# Single-residue changes in a minibinder against the bacterial ribonuclease P protein

Target, bacterial ribonuclease P protein component: MNPPSGVPSLFSFPKQQRLLRRPEFTRTMDNGTKIVTPYLVMIGRRSSGPTSRIGFIVSKKVGGAVTRNRVKRRLRELFRTLPDRPLGMDLVVIARGQAVGADYEALGQSFAMALGKVNQRLEREALRKAASTDS

Starting minibinder, 76 residues: QTAEEYVEEKVEDVMEYASLKPGSELDIFLKAENEEQREEYIAAIRKIAKKLGVDVEKDMKILEDAGNIEVILRFQ

The site centered on the target strand running from K34 to T37, which paired with strand 1 of the binder. Binder helix 1 lay against target V36, V41, I57 and I94, with the basic K61 and R96 alongside. The binder loop joining these elements met target M29, D30 and K34, while a target helix presented M113, K117 and R121 beside the paired strands.

All structures and effects on binding were computed, not measured, and reflect how a prediction model rated each interface. Each round made one change to the parent sequence, the best design up to that point.

## Round 1: K21H

K21H was predicted to be severely damaging. In the binder loop, K21 had rested against target D30 and formed a salt bridge with it, whereas the variant could not be placed reliably on the target. Histidine is shorter and mostly uncharged, so it probably could not maintain that pairing.

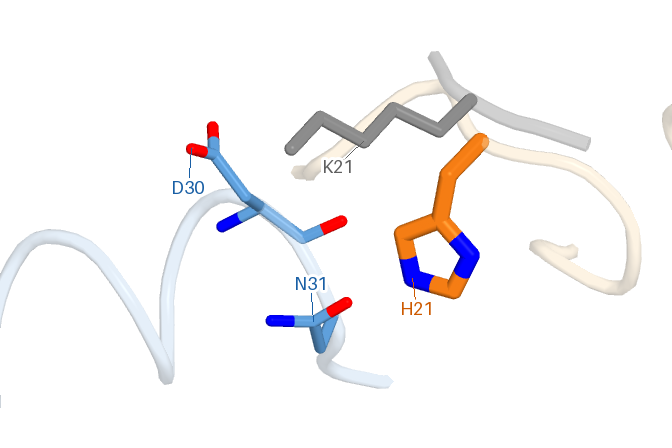
K21H overlaid on the parent pose near target D30 and N31, with the old side chain gray, the new one orange and target residues blue. Throughout, dashed lines are the polar contacts of just the one model drawn; the text follows the consensus of the predictions, so the two can differ.

## Round 2: S24Q

Predicted affinity increased greatly with S24Q. The serine, in binder strand 1, had only grazed target K34. Glutamine hydrogen-bonded to both K34 and the backbone of target D30, suggesting that its longer reach and its amide, which can both donate and accept, suited this spot. The variant became the parent sequence.

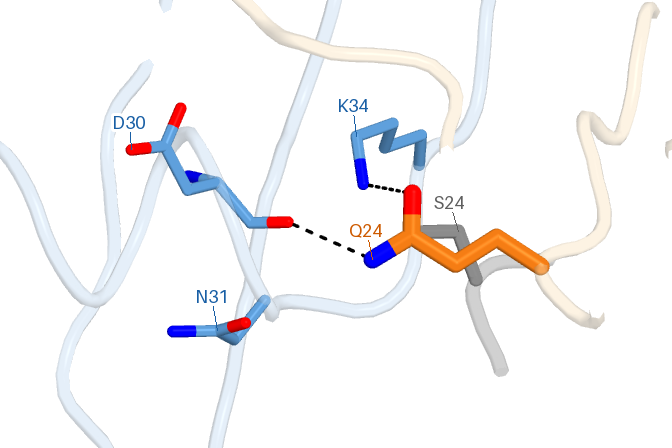
S24Q with target D30, N31 and K34.

## Round 3: L26T

The L26T variant was expected to be a much weaker binder. L26, in strand 1, had packed against target K34, and with threonine no dependable binding pose emerged. The shorter, more polar side chain may have been unable to cover the hydrocarbon stem of the lysine.

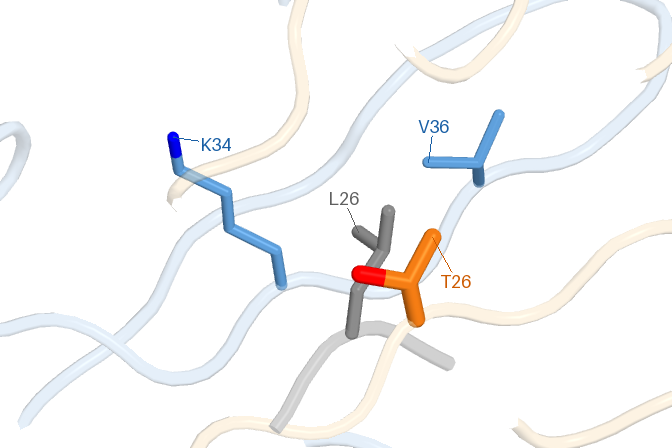
L26T with target K34 and V36.

## Round 4: K47E

K47E was inferior by the score. Neither lysine nor glutamate at this position in binder helix 2 touched the target consistently, so the contacts did not explain the result.

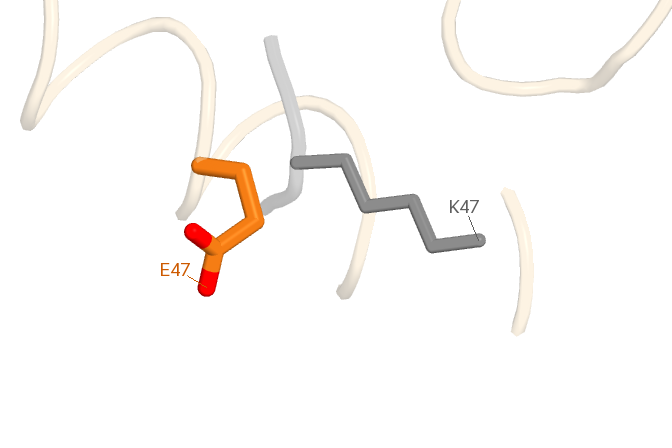
K47E, with no target residue near enough to be drawn.

## Round 5: L20Y

With L20Y, the binder was predicted to bind far worse. L20 had leaned on target K34 from the loop, and the position of the tyrosine variant on the target was uncertain. A bulky, rigid ring may have fitted poorly where leucine had sat.

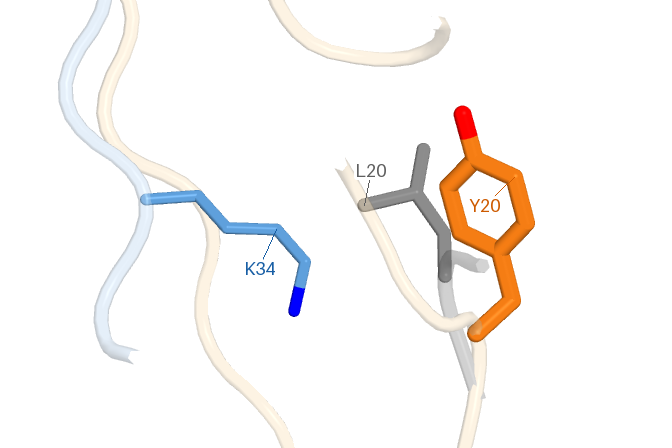
L20Y overlaid on the parent pose beside target K34.

## Round 6: F29L

F29L was predicted to be advantageous and was carried forward. Like phenylalanine, leucine at this strand 1 position packed against target I35, M113 and K117 and kept a backbone hydrogen bond with V36.

Elsewhere, binder K10 moved from target V36 to P38, packing against it and hydrogen-bonding to its backbone. Binder E12 replaced D13 as a salt-bridge partner of target K61, and binder A18 lost contact with target K34. The smaller side chain may have let the binder settle differently, although no single contact accounted for the gain.

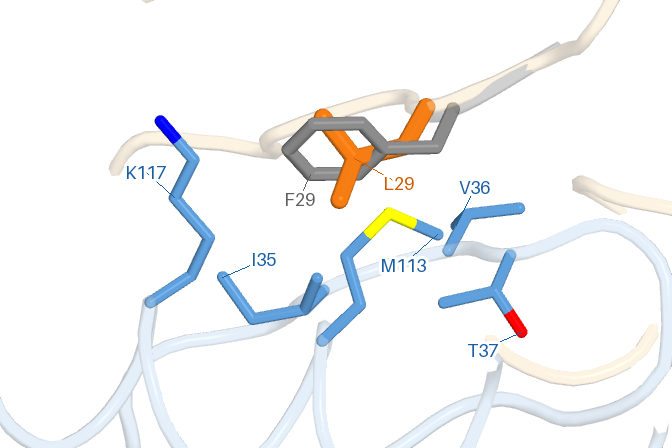
F29L with target I35, V36, T37, M113 and K117.

## Round 7: L26H

Predicted affinity decreased sharply with L26H. In the parent sequence, L26 lay against both K34 and V36 of the target, but histidine left the complex without a trustworthy pose. Together with the threonine result, this suggested that the position needed a nonpolar side chain of leucine's reach.

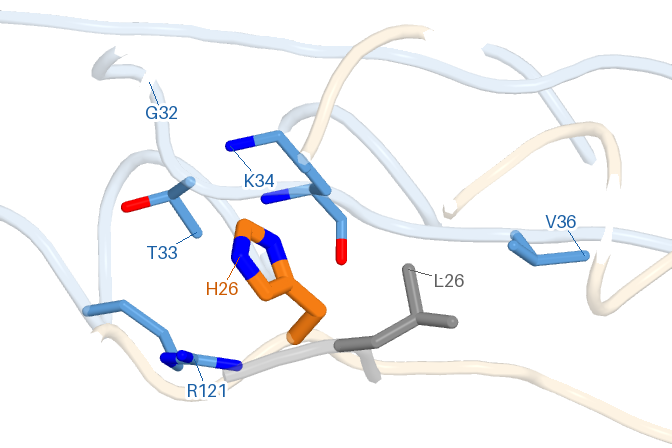
L26H overlaid on the parent pose among target G32, T33, K34, V36 and R121.

## Round 8: L29P

L29P was predicted to be highly damaging. Leucine had supplied packing against target I35, M113 and K117 as well as a backbone hydrogen bond to V36; the proline variant had no well-defined placement. Proline lacks an amide hydrogen and distorts strands, so it probably disrupted the pairing between the proteins.

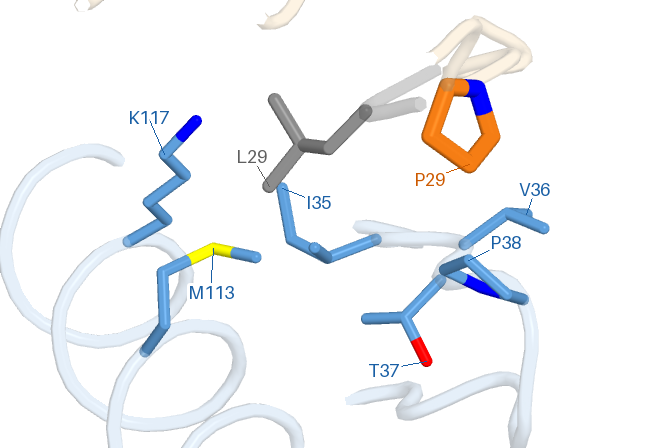
L29P with target I35, V36, T37, P38, M113 and K117.

## Round 9: D27K

The D27K variant was predicted to bind much worse. In strand 1, D27 had made backbone hydrogen bonds with target K34 and V36, touched I35 and formed a salt bridge with R121. The variant could not be positioned with confidence, plausibly because lysine brought positive charge close to target K117 and R121.

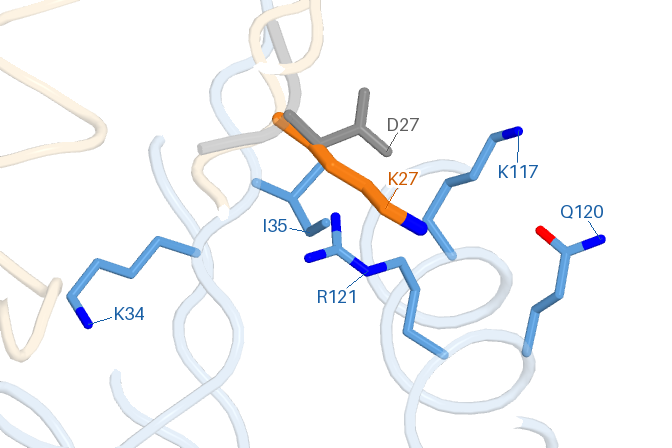
D27K overlaid on the parent pose near target K34, I35, K117, Q120 and R121.

## Round 10: D27F

D27F was predicted to be tolerated, with no clear gain, and the parent sequence was kept. Phenylalanine preserved the backbone bonds and exchanged the salt bridge for packing against target T33, K117 and R121, while still touching I35. Nearby, binder L26 lost contact with target V36, and binder K10 and V14 gained it. A negative charge at position 27 thus appeared dispensable.

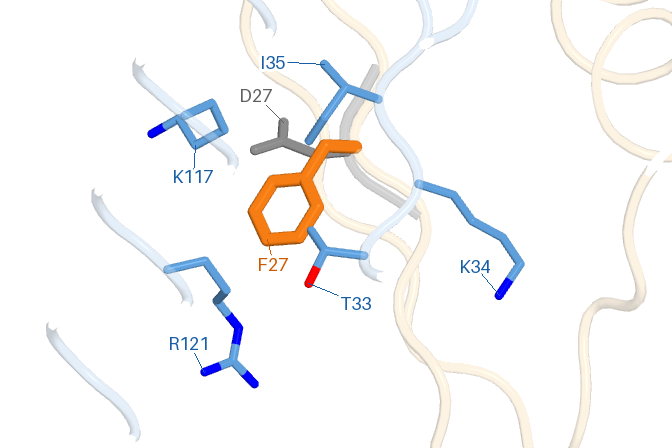
D27F with target T33, K34, I35, K117 and R121.

## Round 11: Q24E

Q24E was far inferior by the score. Glutamate formed a salt bridge with target K34 but lost glutamine's hydrogen bond to the backbone of target D30. A carboxylate cannot donate to a backbone carbonyl and may also have been repelled by the D30 side chain, costs that the new salt bridge apparently did not offset.

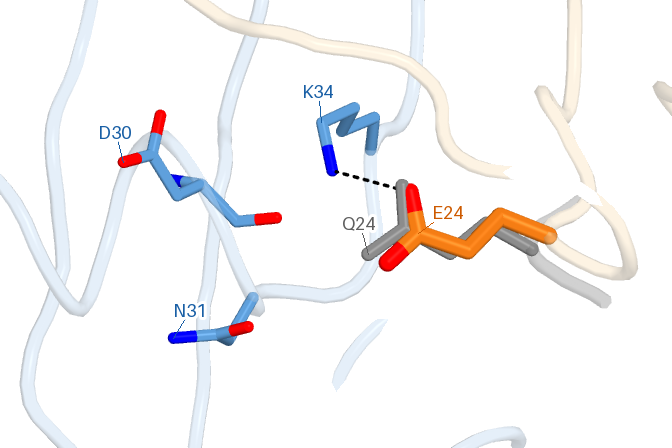
Q24E with target D30, N31 and K34.

## Round 12: S19L

Predicted affinity decreased with S19L. This loop residue kept its backbone hydrogen bond to target K34, but the serine's hydrogen bond to target D30 gave way to simple packing. Setting a nonpolar group against an aspartate in place of a hydroxyl was the likely penalty.

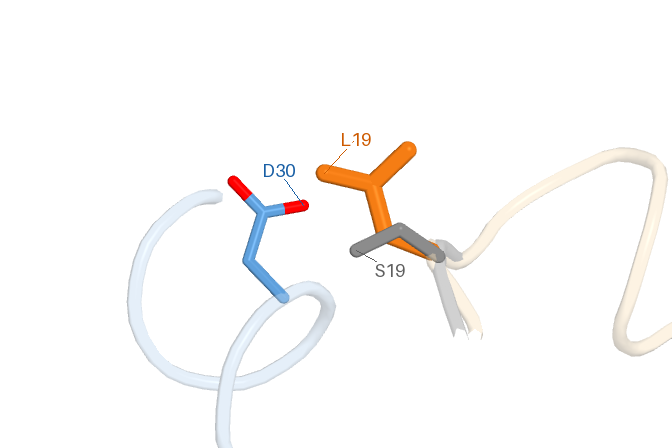
S19L beside target D30.

## Round 13: D13L

D13L left predicted affinity essentially unchanged and was not adopted. In helix 1, D13 had packed against target I94 and R96 and formed a salt bridge with the latter. Leucine extended the packing to target V41 and A95, while binder E9 picked up a salt bridge with R96 and binder E12 lost its bridge to target K61. The gains and losses seemed to balance at this boundary between nonpolar and charged surface.

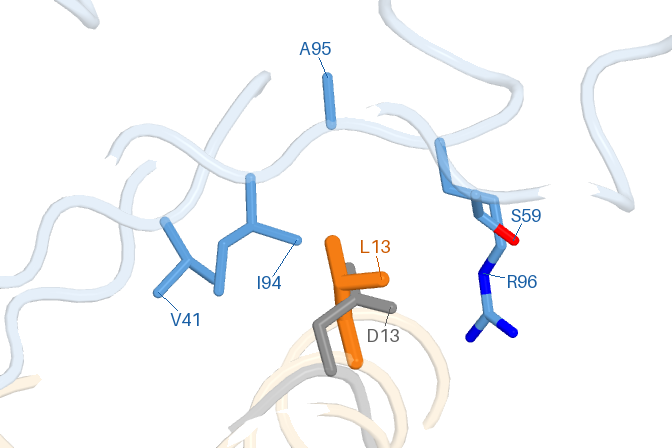
D13L with target V41, S59, I94, A95 and R96.

## Round 14: E12P

E12P was expected to give a far weaker binder. The glutamate had formed salt bridges with target K61 and R96, whereas proline made no lasting contact. Binder K10 also lost its hold on target P38, and binder D13 its contact with target I94. Proline probably distorted helix 1, so the outcome could not be assigned to the lost charge alone.

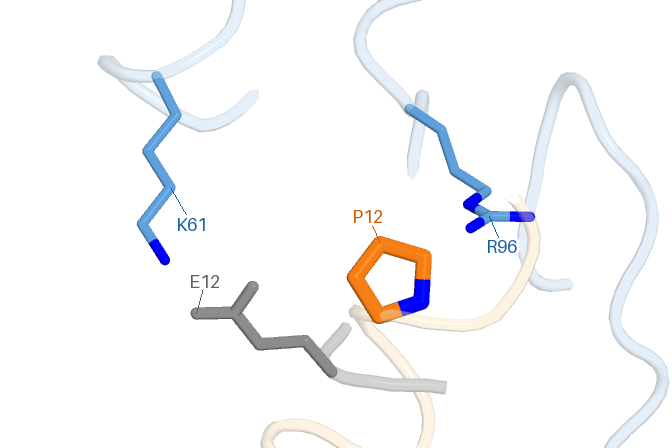
E12P with target K61 and R96.

## Round 15: D27A

The D27A variant was predicted to bind about as well as the parent sequence, which was retained. Alanine gave up the salt bridge to target R121 but kept the backbone bonds to K34 and V36 and the contact with I35. Since aspartate, phenylalanine and alanine fared alike, the backbone seemed to make the main contribution here, and the lysine result was better explained by repulsion than by a missing salt bridge.

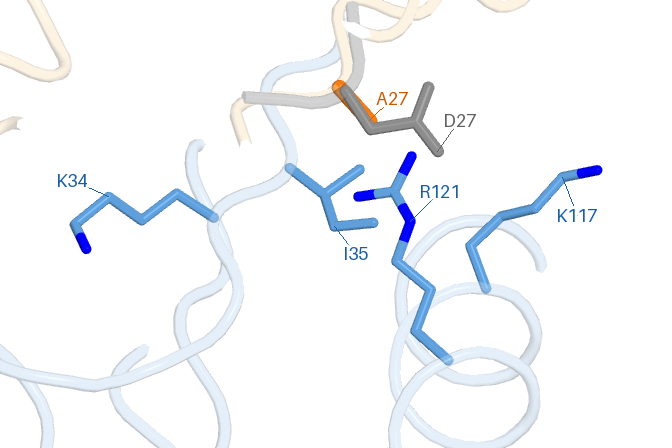
D27A with target K34, I35, K117 and R121.

## Round 16: Y17M

Y17M caused a large decrease in predicted affinity. From helix 1, tyrosine had covered target I57 and I94, but methionine reached only I94, a residue with which binder D13 also lost contact. The broad ring apparently filled this nonpolar patch better than a slender, flexible chain.

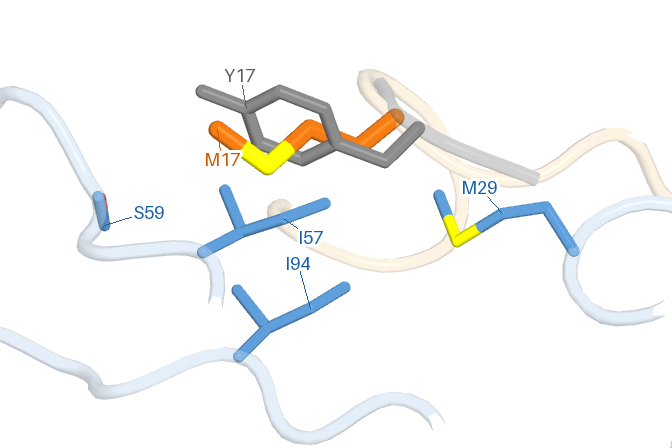
Y17M with target M29, I57, S59 and I94.

## Round 17: Q24L

Q24L was predicted to be strongly damaging, and no reliable arrangement of the complex was found. Leucine could supply neither of glutamine's hydrogen bonds, to target K34 or to the D30 backbone. With serine and glutamate also much less favorable, the position appeared to call for both length and a neutral polar tip.

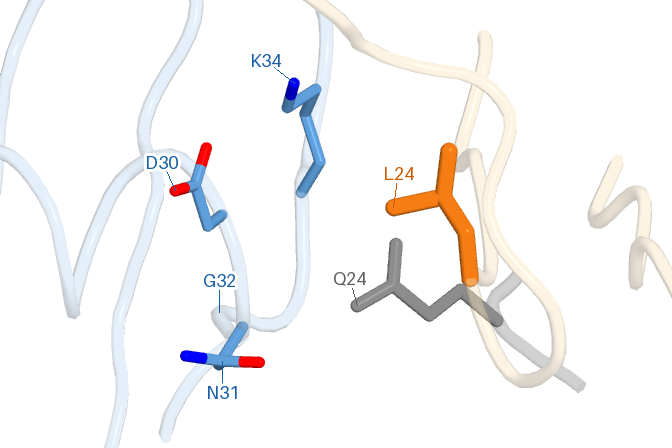
Q24L with target D30, N31, G32 and K34.

## Round 18: K10L

The K10L variant was expected to be a much stronger binder and became the parent sequence. Lysine in helix 1 had packed against target P38 and hydrogen-bonded to its backbone; leucine packed against target V36 and R96 instead. Binder V14 also gained contact with V36, and binder D13 and E16 took over from E12 in pairing with target K61. The benefit probably came from covering nonpolar surface while removing a positive charge that had lain near R96 in the starting design.

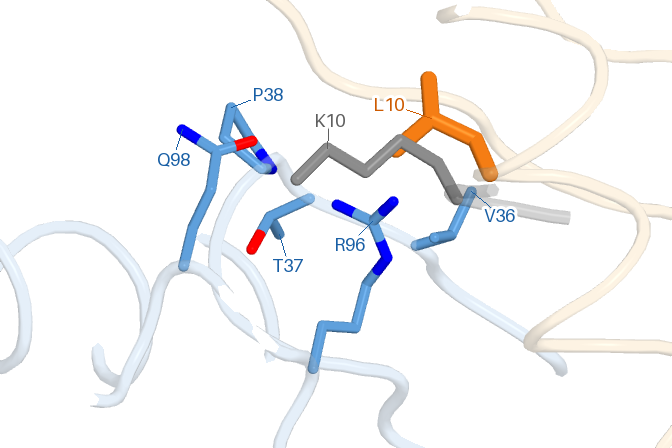
K10L with target V36, T37, P38, R96 and Q98.

## Final design

The best design overall carried K10L/S24Q/F29L. Its interface was modelled with confidence, and it was predicted to bind far better than the starting design.

Final sequence: QTAEEYVEELVEDVMEYASLKPGQELDILLKAENEEQREEYIAAIRKIAKKLGVDVEKDMKILEDAGNIEVILRFQ

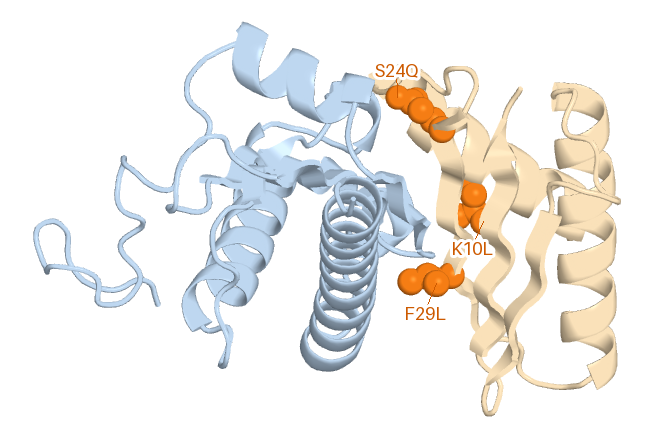
The whole final complex, with the target pale blue, the binder pale orange and side chains differing from the start as orange spheres.

## What the predictions favored at this site

The predictions favored an unbroken binder strand, paired through the backbone of positions 27 and 29 with target K34 and V36. Nonpolar packing surrounded this pairing: leucine at binder position 10 against target V36 and R96, tyrosine at 17 over I57 and I94, and leucines at 20 and 26 against K34. At position 29, facing target I35, M113 and K117, leucine was preferred to phenylalanine.

Around target D30, the predictions favored polar partners from the binder: serine at 19, lysine at 21 and especially glutamine at 24, which linked the D30 backbone to K34. Acidic binder residues complemented target K61, R96, K117 and R121, but those at 13 and 27 could be exchanged for the nonpolar residues tested at little predicted cost.

The binder features disfavored were positive charge at 10 or 27, near basic target residues; proline within helix 1 or the pairing strand; polar residues at 26; tyrosine at 20; methionine at 17; and replacements that gave up the hydrogen bonds or salt bridge to target D30.